Redesigning a nanobody against Bcenmc03_0835

The target is Bcenmc03_0835, a UPF0301 family protein from Burkholderia orbicola. The site of interest combines helices, strands and loops, with both charged and nonpolar side chains.

Target sequence: MSKPSDRINLTNQFLIAMPNMADPTFSGTVVYLCDHSERGALGLVINRPTDIDLESLFNRIDLKLDIEPLLHIPVYFGGPVQTERGFVLHEPVEGASYNSSMSVDGGLEMTTSKDVLEAVATGTGPKRFLLTLGHAGWGAGQLEEEIARNGWLTVAADPRIVFDTPAEERFEAALGLLGVSSSMLSGEAGHA

Starting nanobody (VHH), 123 residues: DVQLVESGGGLVQPGGSLRLSCVASGFTLGKFGMGWVRQAPGKGLEWVSYILFTGLTYYADSVEGRFAISRDNAKNTLYLQMNRLKPEDTAVYYCAKEYDGIVLRGGLRIDIAGQGTQVTVSS

In silico complex, binder last:
Amino acid sequence: MSKPSDRINLTNQFLIAMPNMADPTFSGTVVYLCDHSERGALGLVINRPTDIDLESLFNRIDLKLDIEPLLHIPVYFGGPVQTERGFVLHEPVEGASYNSSMSVDGGLEMTTSKDVLEAVATGTGPKRFLLTLGHAGWGAGQLEEEIARNGWLTVAADPRIVFDTPAEERFEAALGLLGVSSSMLSGEAGHA
Amino acid sequence: DVQLVESGGGLVQPGGSLRLSCVASGFTLGKFGMGWVRQAPGKGLEWVSYILFTGLTYYADSVEGRFAISRDNAKNTLYLQMNRLKPEDTAVYYCAKEYDGIVLRGGLRIDIAGQGTQVTVSS
Repeated sequence: MSKPSDRINLTNQFLIAMPNMADPTFSGTVVYLCDHSERGALGLVINRPTDIDLESLFNRIDLKLDIEPLLHIPVYFGGPVQTERGFVLHEPVEGASYNSSMSVDGGLEMTTSKDVLEAVATGTGPKRFLLTLGHAGWGAGQLEEEIARNGWLTVAADPRIVFDTPAEERFEAALGLLGVSSSMLSGEAGHA
Repeated sequence: DVQLVESGGGLVQPGGSLRLSCVASGFTLGKFGMGWVRQAPGKGLEWVSYILFTGLTYYADSVEGRFAISRDNAKNTLYLQMNRLKPEDTAVYYCAKEYDGIVLRGGLRIDIAGQGTQVTVSS
């Protein structure tokens, strides 16, 4: 009987950057964890839109998007790893199977193959999705060490924050799942 | 569930050859780009080679002409044939799985890497 699954598994959690986060790449961020295991972790920053919109991204990957309400949806900075590649966090579509896709425990999917975007362009794809360029990555044990050093708060993810909340409000909304605000993180001297 | 297990490393003299293997489990190797990365003592990770799902191969300048990446999809196994080894090739070699898909240009994305296999080239 192996005990490797006794570890904390933070898949489908938000990581919320604490004020002592020294790395400017992650300061002020909320990260959605797509996978967390003994081998490491994969996450997507969800609150840093880029100046690239969905129409522009489609053109850059040789796809055409003609669905007017989707054209100006921002593409997000998902993290510093593989910034030339797209990552689509989305709700499952009944009956759909995408080539390079993973189920995130808790009901979301993350897909990196073009077929999900082809489906979006034809109106048969996910209704709610978030597209990033790049991702955040952690090696074995690295995320656990950062949490132990108070670099991140963690909370079960809420899809409404990912898909329905304006990006600039997502940090406070994620903290709200824990019953706190950002002022409580930085201003609580002593016992607070 | 997804695992990559490297083997075939060892101690070899300059000018020698080694063949690394990487057995994949938990996924179909041929659906993804795959590659080799290495970490020399005191240095960062360096891409050595990769193979796209289409069979296209890429090599770092430092190994081009000496190393050959290949795969056997029936065995779910990736290979790196290393010839004419030099002391600067000493490193831990990791097999890496790449996603294939939404790419603005020909970048490489590591999804998972194995535990590594040590290659030591010394006279």

Residues are numbered sequentially along each chain, not by an antibody scheme. Every mutation is in the binder and is made on the best design so far, called the working design. All structures and changes in binding are predicted, not measured.

1. L104Y replaces a leucine with a larger, aromatic side chain. The starting nanobody cannot be placed reliably on the target, so L104 has no known partners. Predicted affinity stays equally poor. The placement remains uncertain, and the starting sequence is kept.

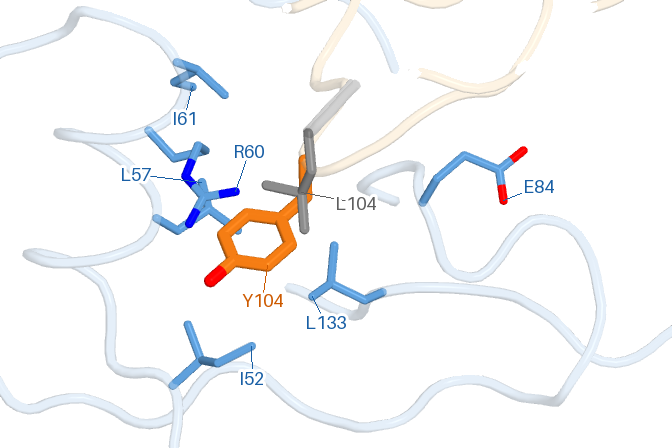
L104Y near target R60, I61, E84 and L133, with the old side chain gray, the new one orange and target residues blue. These views use one predicted model apiece and draw its polar contacts as dashes; the description keeps to bonds found in a majority of the models.

2. I102M and R109Y introduce a flexible methionine and trade a positive charge for a ring. Neither original residue has assignable contacts. The design fares just as poorly in the prediction, still lacks a dependable binding mode, and is dropped.

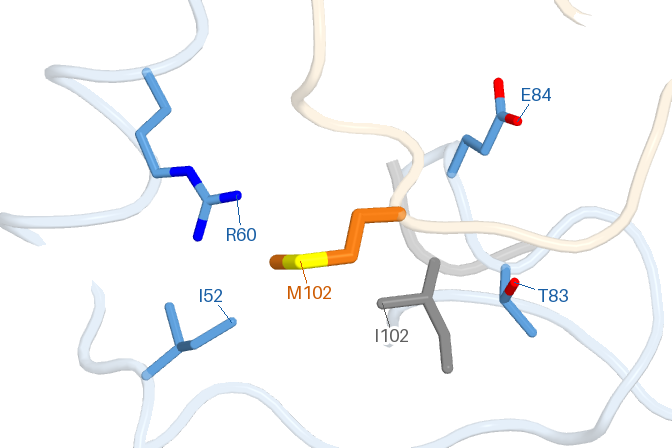
I102M near target I52, R60, T83 and E84, with the old binder overlaid on the new pose.

3. L56S and G101E change two more residues without known partners. This is expected to be a stronger binder and becomes the working design. A defined pose emerges, in which binder E101 lies against target R85, forms a salt bridge with it, and hydrogen bonds to target S100 and T112. Binder S56 makes no lasting contact. The acid plausibly helps settle the loop, though the mutations are not tested separately.

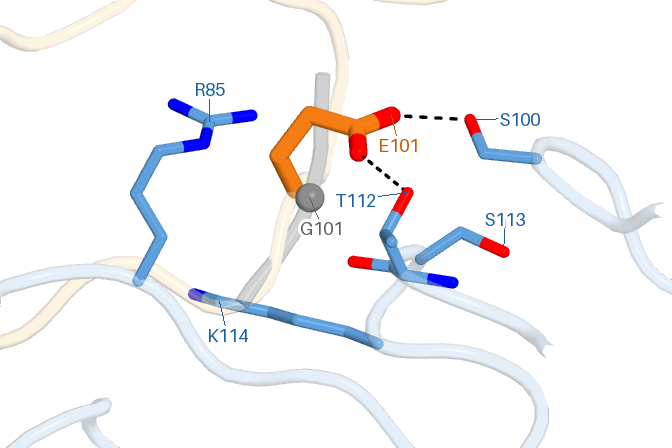
G101E among target R85, S100, T112, S113 and K114.

4. Y58H and I102L alter two contact residues. Binder Y58 hydrogen bonds to the backbone of target S101. Binder I102 pairs its backbone with target G86 and T112, nestling among them and S113, K114 and L117. Predicted affinity is lower, and the design is discarded. The pose becomes uncertain, perhaps because leucine's different branching fits poorly, although losing the tyrosine could also matter.

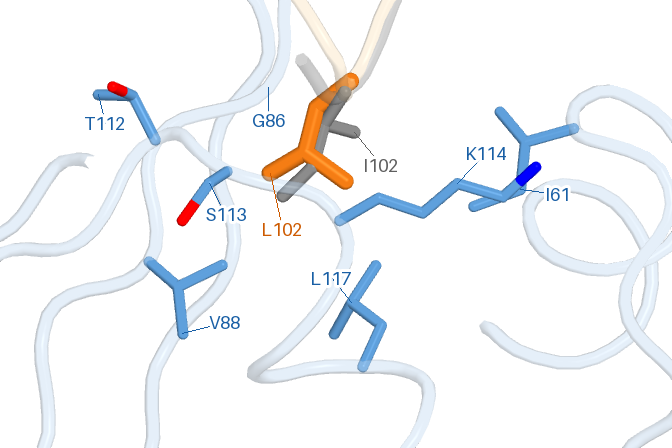
I102L among target G86, V88, T112, K114 and L117.

5. E101G and R109G remove two charged side chains. Binder E101 holds target R85, S100 and T112, while binder R109 has no persistent partner. The pair is expected to reduce affinity and is not kept. No reliable placement survives, which may reflect the lost salt bridge, the added flexibility of glycine, or both.

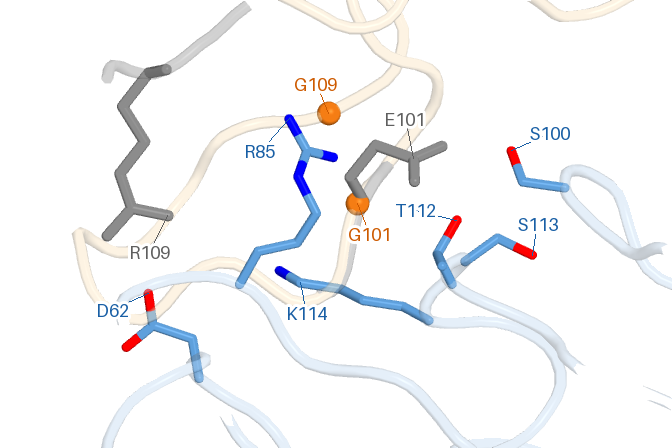
E101G and R109G with target D62, R85, S100, T112 and K114.

6. V103I adds one carbon to a valine resting on target R85. Predicted affinity is about the same, so valine stays. Isoleucine still meets R85. Binder Y50, L52 and Y58 gain contacts while binder K31 and L104 lose some, possibly an even trade.

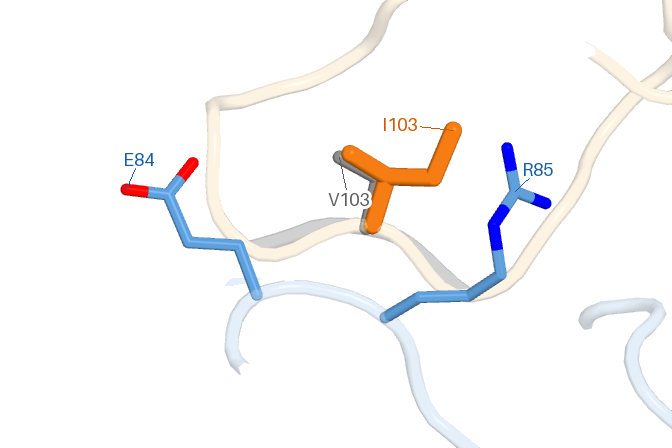
V103I beside target E84 and R85.

7. V103P puts proline at the same contact with target R85. The design comes out behind in the prediction and is dropped. It has no well-defined pose. Proline restricts the backbone and lacks an amide hydrogen, so it may distort the loop beside binder I102.

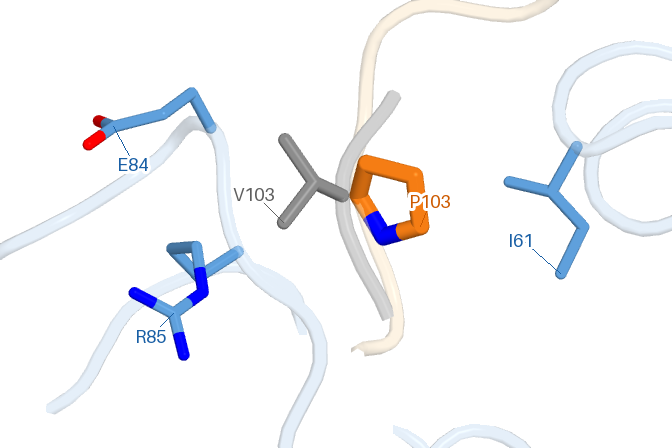
V103P with target I61, E84 and R85.

8. F53T and E101Y remove one aromatic ring and add another. Binder F53 lies against target F87, T112 and H135, and binder E101 forms the salt bridge to target R85. The prediction is roughly level, and the working design stands. The nanobody shifts: its Y101 leans on target R85, while its T53 and Y50 hydrogen bond to target E118. These new bonds may offset the lost contacts.

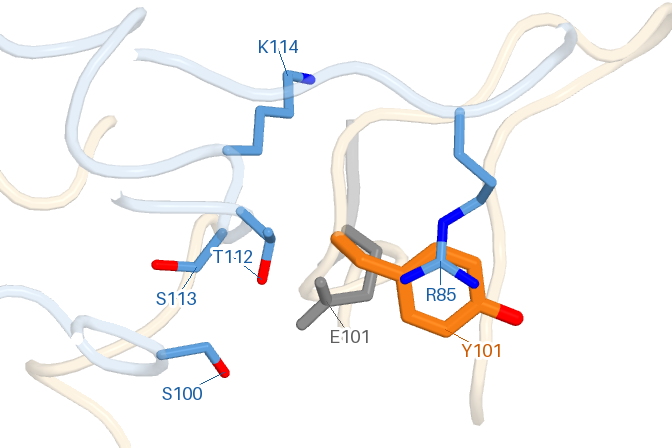
E101Y among target R85, S100, T112, S113 and K114.

9. L52T and I102S make two nonpolar positions polar. Binder L52 only grazes target S100, whereas binder I102 sits among target G86, T112, S113, K114 and L117. By the model, this design is less likely to bind, and it is set aside. Its placement is unreliable. Serine probably cannot fill the isoleucine's space, though L52T may contribute.

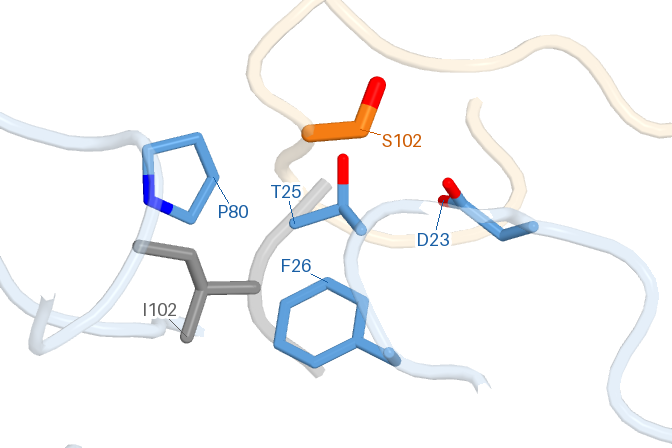
I102S near target D23, T25, F26 and P80, with the old binder overlaid on the new pose.

10. L52G and V103I remove the leucine that skims target S100 and enlarge the valine on target R85. Predicted affinity is higher, and both mutations enter the working design. Binder I103 stays on R85 as the pose shifts. Binder F53 leaves target F87 and H135 for D115, and binder Y50 and K31 hydrogen bond to target E118 and N99, respectively. Since V103I alone changes little, L52G appears important, alone or with I103, perhaps by making room for this rearrangement.

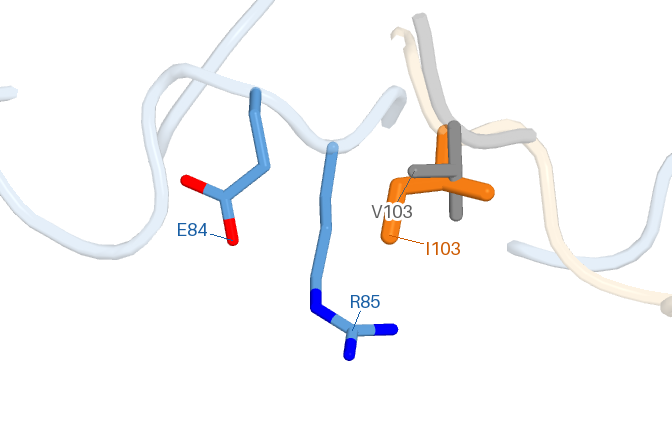
V103I next to target E84 and R85.

11. G52L and Y58Q restore the leucine and replace a tyrosine with glutamine. Binder G52 just brushes target E118, and binder Y58 now rests against target L63 and K64. This is expected to be a weaker binder, so neither mutation stays. The pose is again uncertain. Crowding at position 52 and loss of the ring's contacts are both plausible causes.

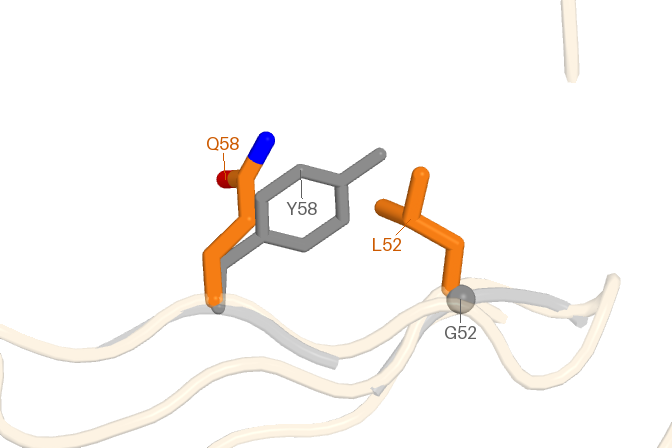
Y58Q and G52L, with the old binder overlaid on the new pose and no target residue near enough to draw.

12. I103H puts a polar ring where isoleucine meets target R85. The mutation is expected to reduce affinity and is rejected. Histidine touches target E84 and R85, but binder K31, Y50 and F53 lose their contacts with target N99, E118 and D115. New contacts with target D62 and L63 apparently do not compensate.

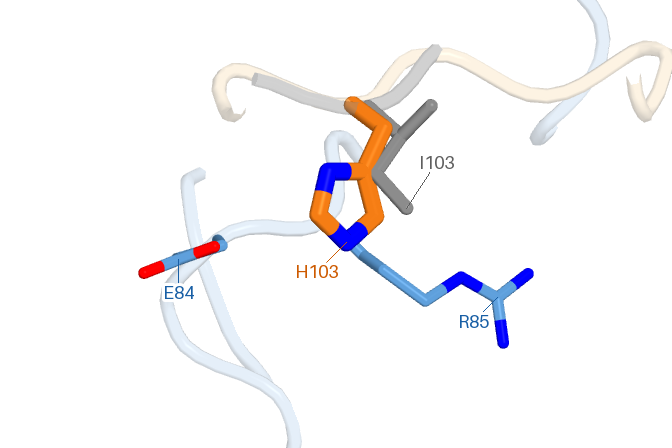
I103H beside target E84 and R85.

13. F53T now comes alone. Binder F53 lies against target D115 and E118, with its backbone hydrogen bonded to E118. Predicted affinity is much higher, making this the working design. Threonine preserves those contacts and adds a side-chain hydrogen bond to E118, while binder E98 settles against target K114. A small hydroxyl-bearing residue probably suits this acidic helix better than a bulky ring. In design 8, the accompanying E101Y or the different residues at 52 and 103 may have masked the benefit.

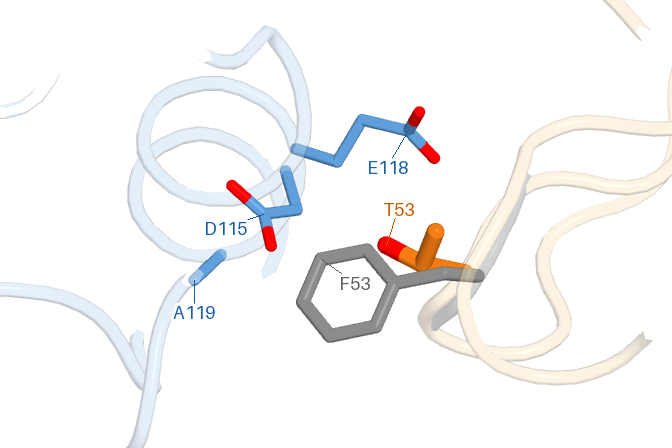
F53T with target D115, E118 and A119.

14. D100E and R105W lengthen an acid and replace a positive charge. Binder D100 hydrogen bonds to target N99 and pairs backbones with target K114, while binder R105 sits near the similarly charged target R85. Expected affinity is essentially unchanged, and neither mutation is kept. Binder E100 preserves those bonds and also reaches target S100, while binder W105 finds no steady partner. Lost packing at binder T53 and E98 may cancel any gain.

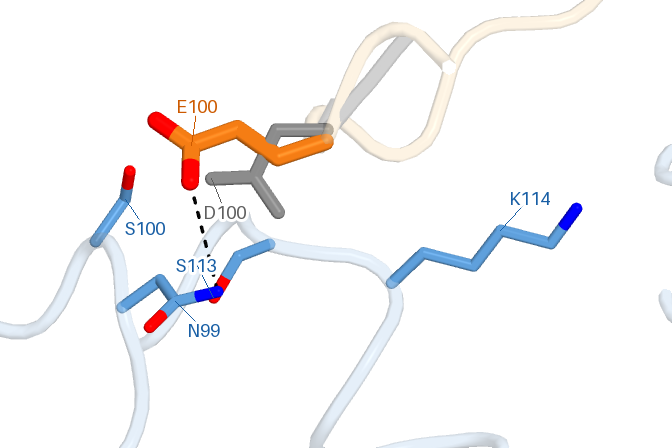
D100E with target N99, S100, S113 and K114.

15. E98H and D100N remove two negative charges. Binder E98 forms a salt bridge with target K114, though it lies near the acidic target E118, and binder D100 holds target N99 and the K114 backbone. The design comes out far behind in the prediction and is discarded. Binder N100 retains the aspartate's contacts, but H98 scarcely reaches target D62 and K114, and binder T53 loses its packing. The broken salt bridge is the likeliest cause, although the charge at 100 may also count.

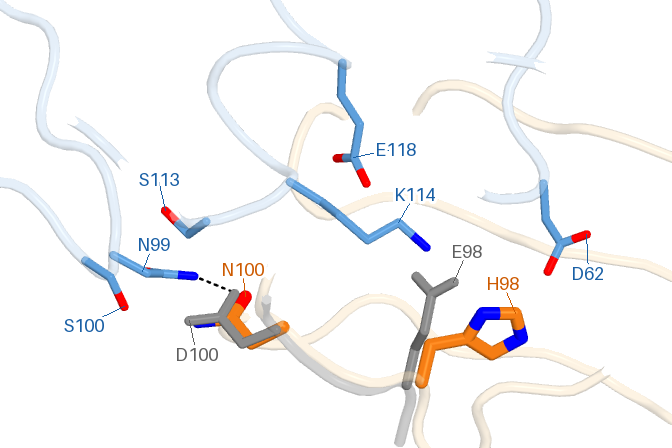
D100N and E98H with target D62, N99, S100, K114 and E118.

The best overall is design 13, carrying L52G, F53T, L56S, G101E and V103I. It is expected to be a far stronger binder than the start, with moderate confidence in its modelled interface.

Final sequence: DVQLVESGGGLVQPGGSLRLSCVASGFTLGKFGMGWVRQAPGKGLEWVSYIGTTGSTYYADSVEGRFAISRDNAKNTLYLQMNRLKPEDTAVYYCAKEYDEIILRGGLRIDIAGQGTQVTVSS

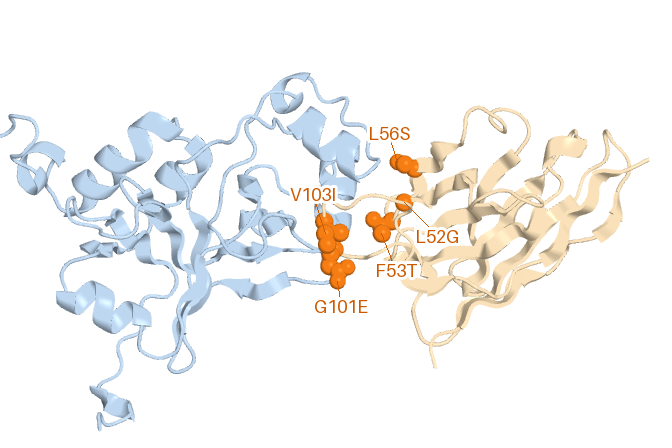
The final complex, with the target pale blue, the binder pale orange and side chains that differ from the start as orange spheres.

The predictions favor a binder whose long loop pairs its backbone with the target: binder D100 with target K114, I102 with target G86 and T112, and L104 with target E84. Along this loop they favor isoleucine at 102, valine or isoleucine at 103, and an acid at 98 facing target K114. Either acid appears acceptable at 100. Glutamate at 101 arrives with the first defined pose but is not among the final contacts, so its lasting role is unclear.

Against target D115 and E118, the predictions favor threonine at binder position 53, supported by a hydrogen bond from Y50 and by glycine at 52. They disfavor proline or histidine at 103. Replacing I102, restoring bulk at 52, and neutralizing 98 and 100 also look best avoided, though that evidence comes from paired mutations.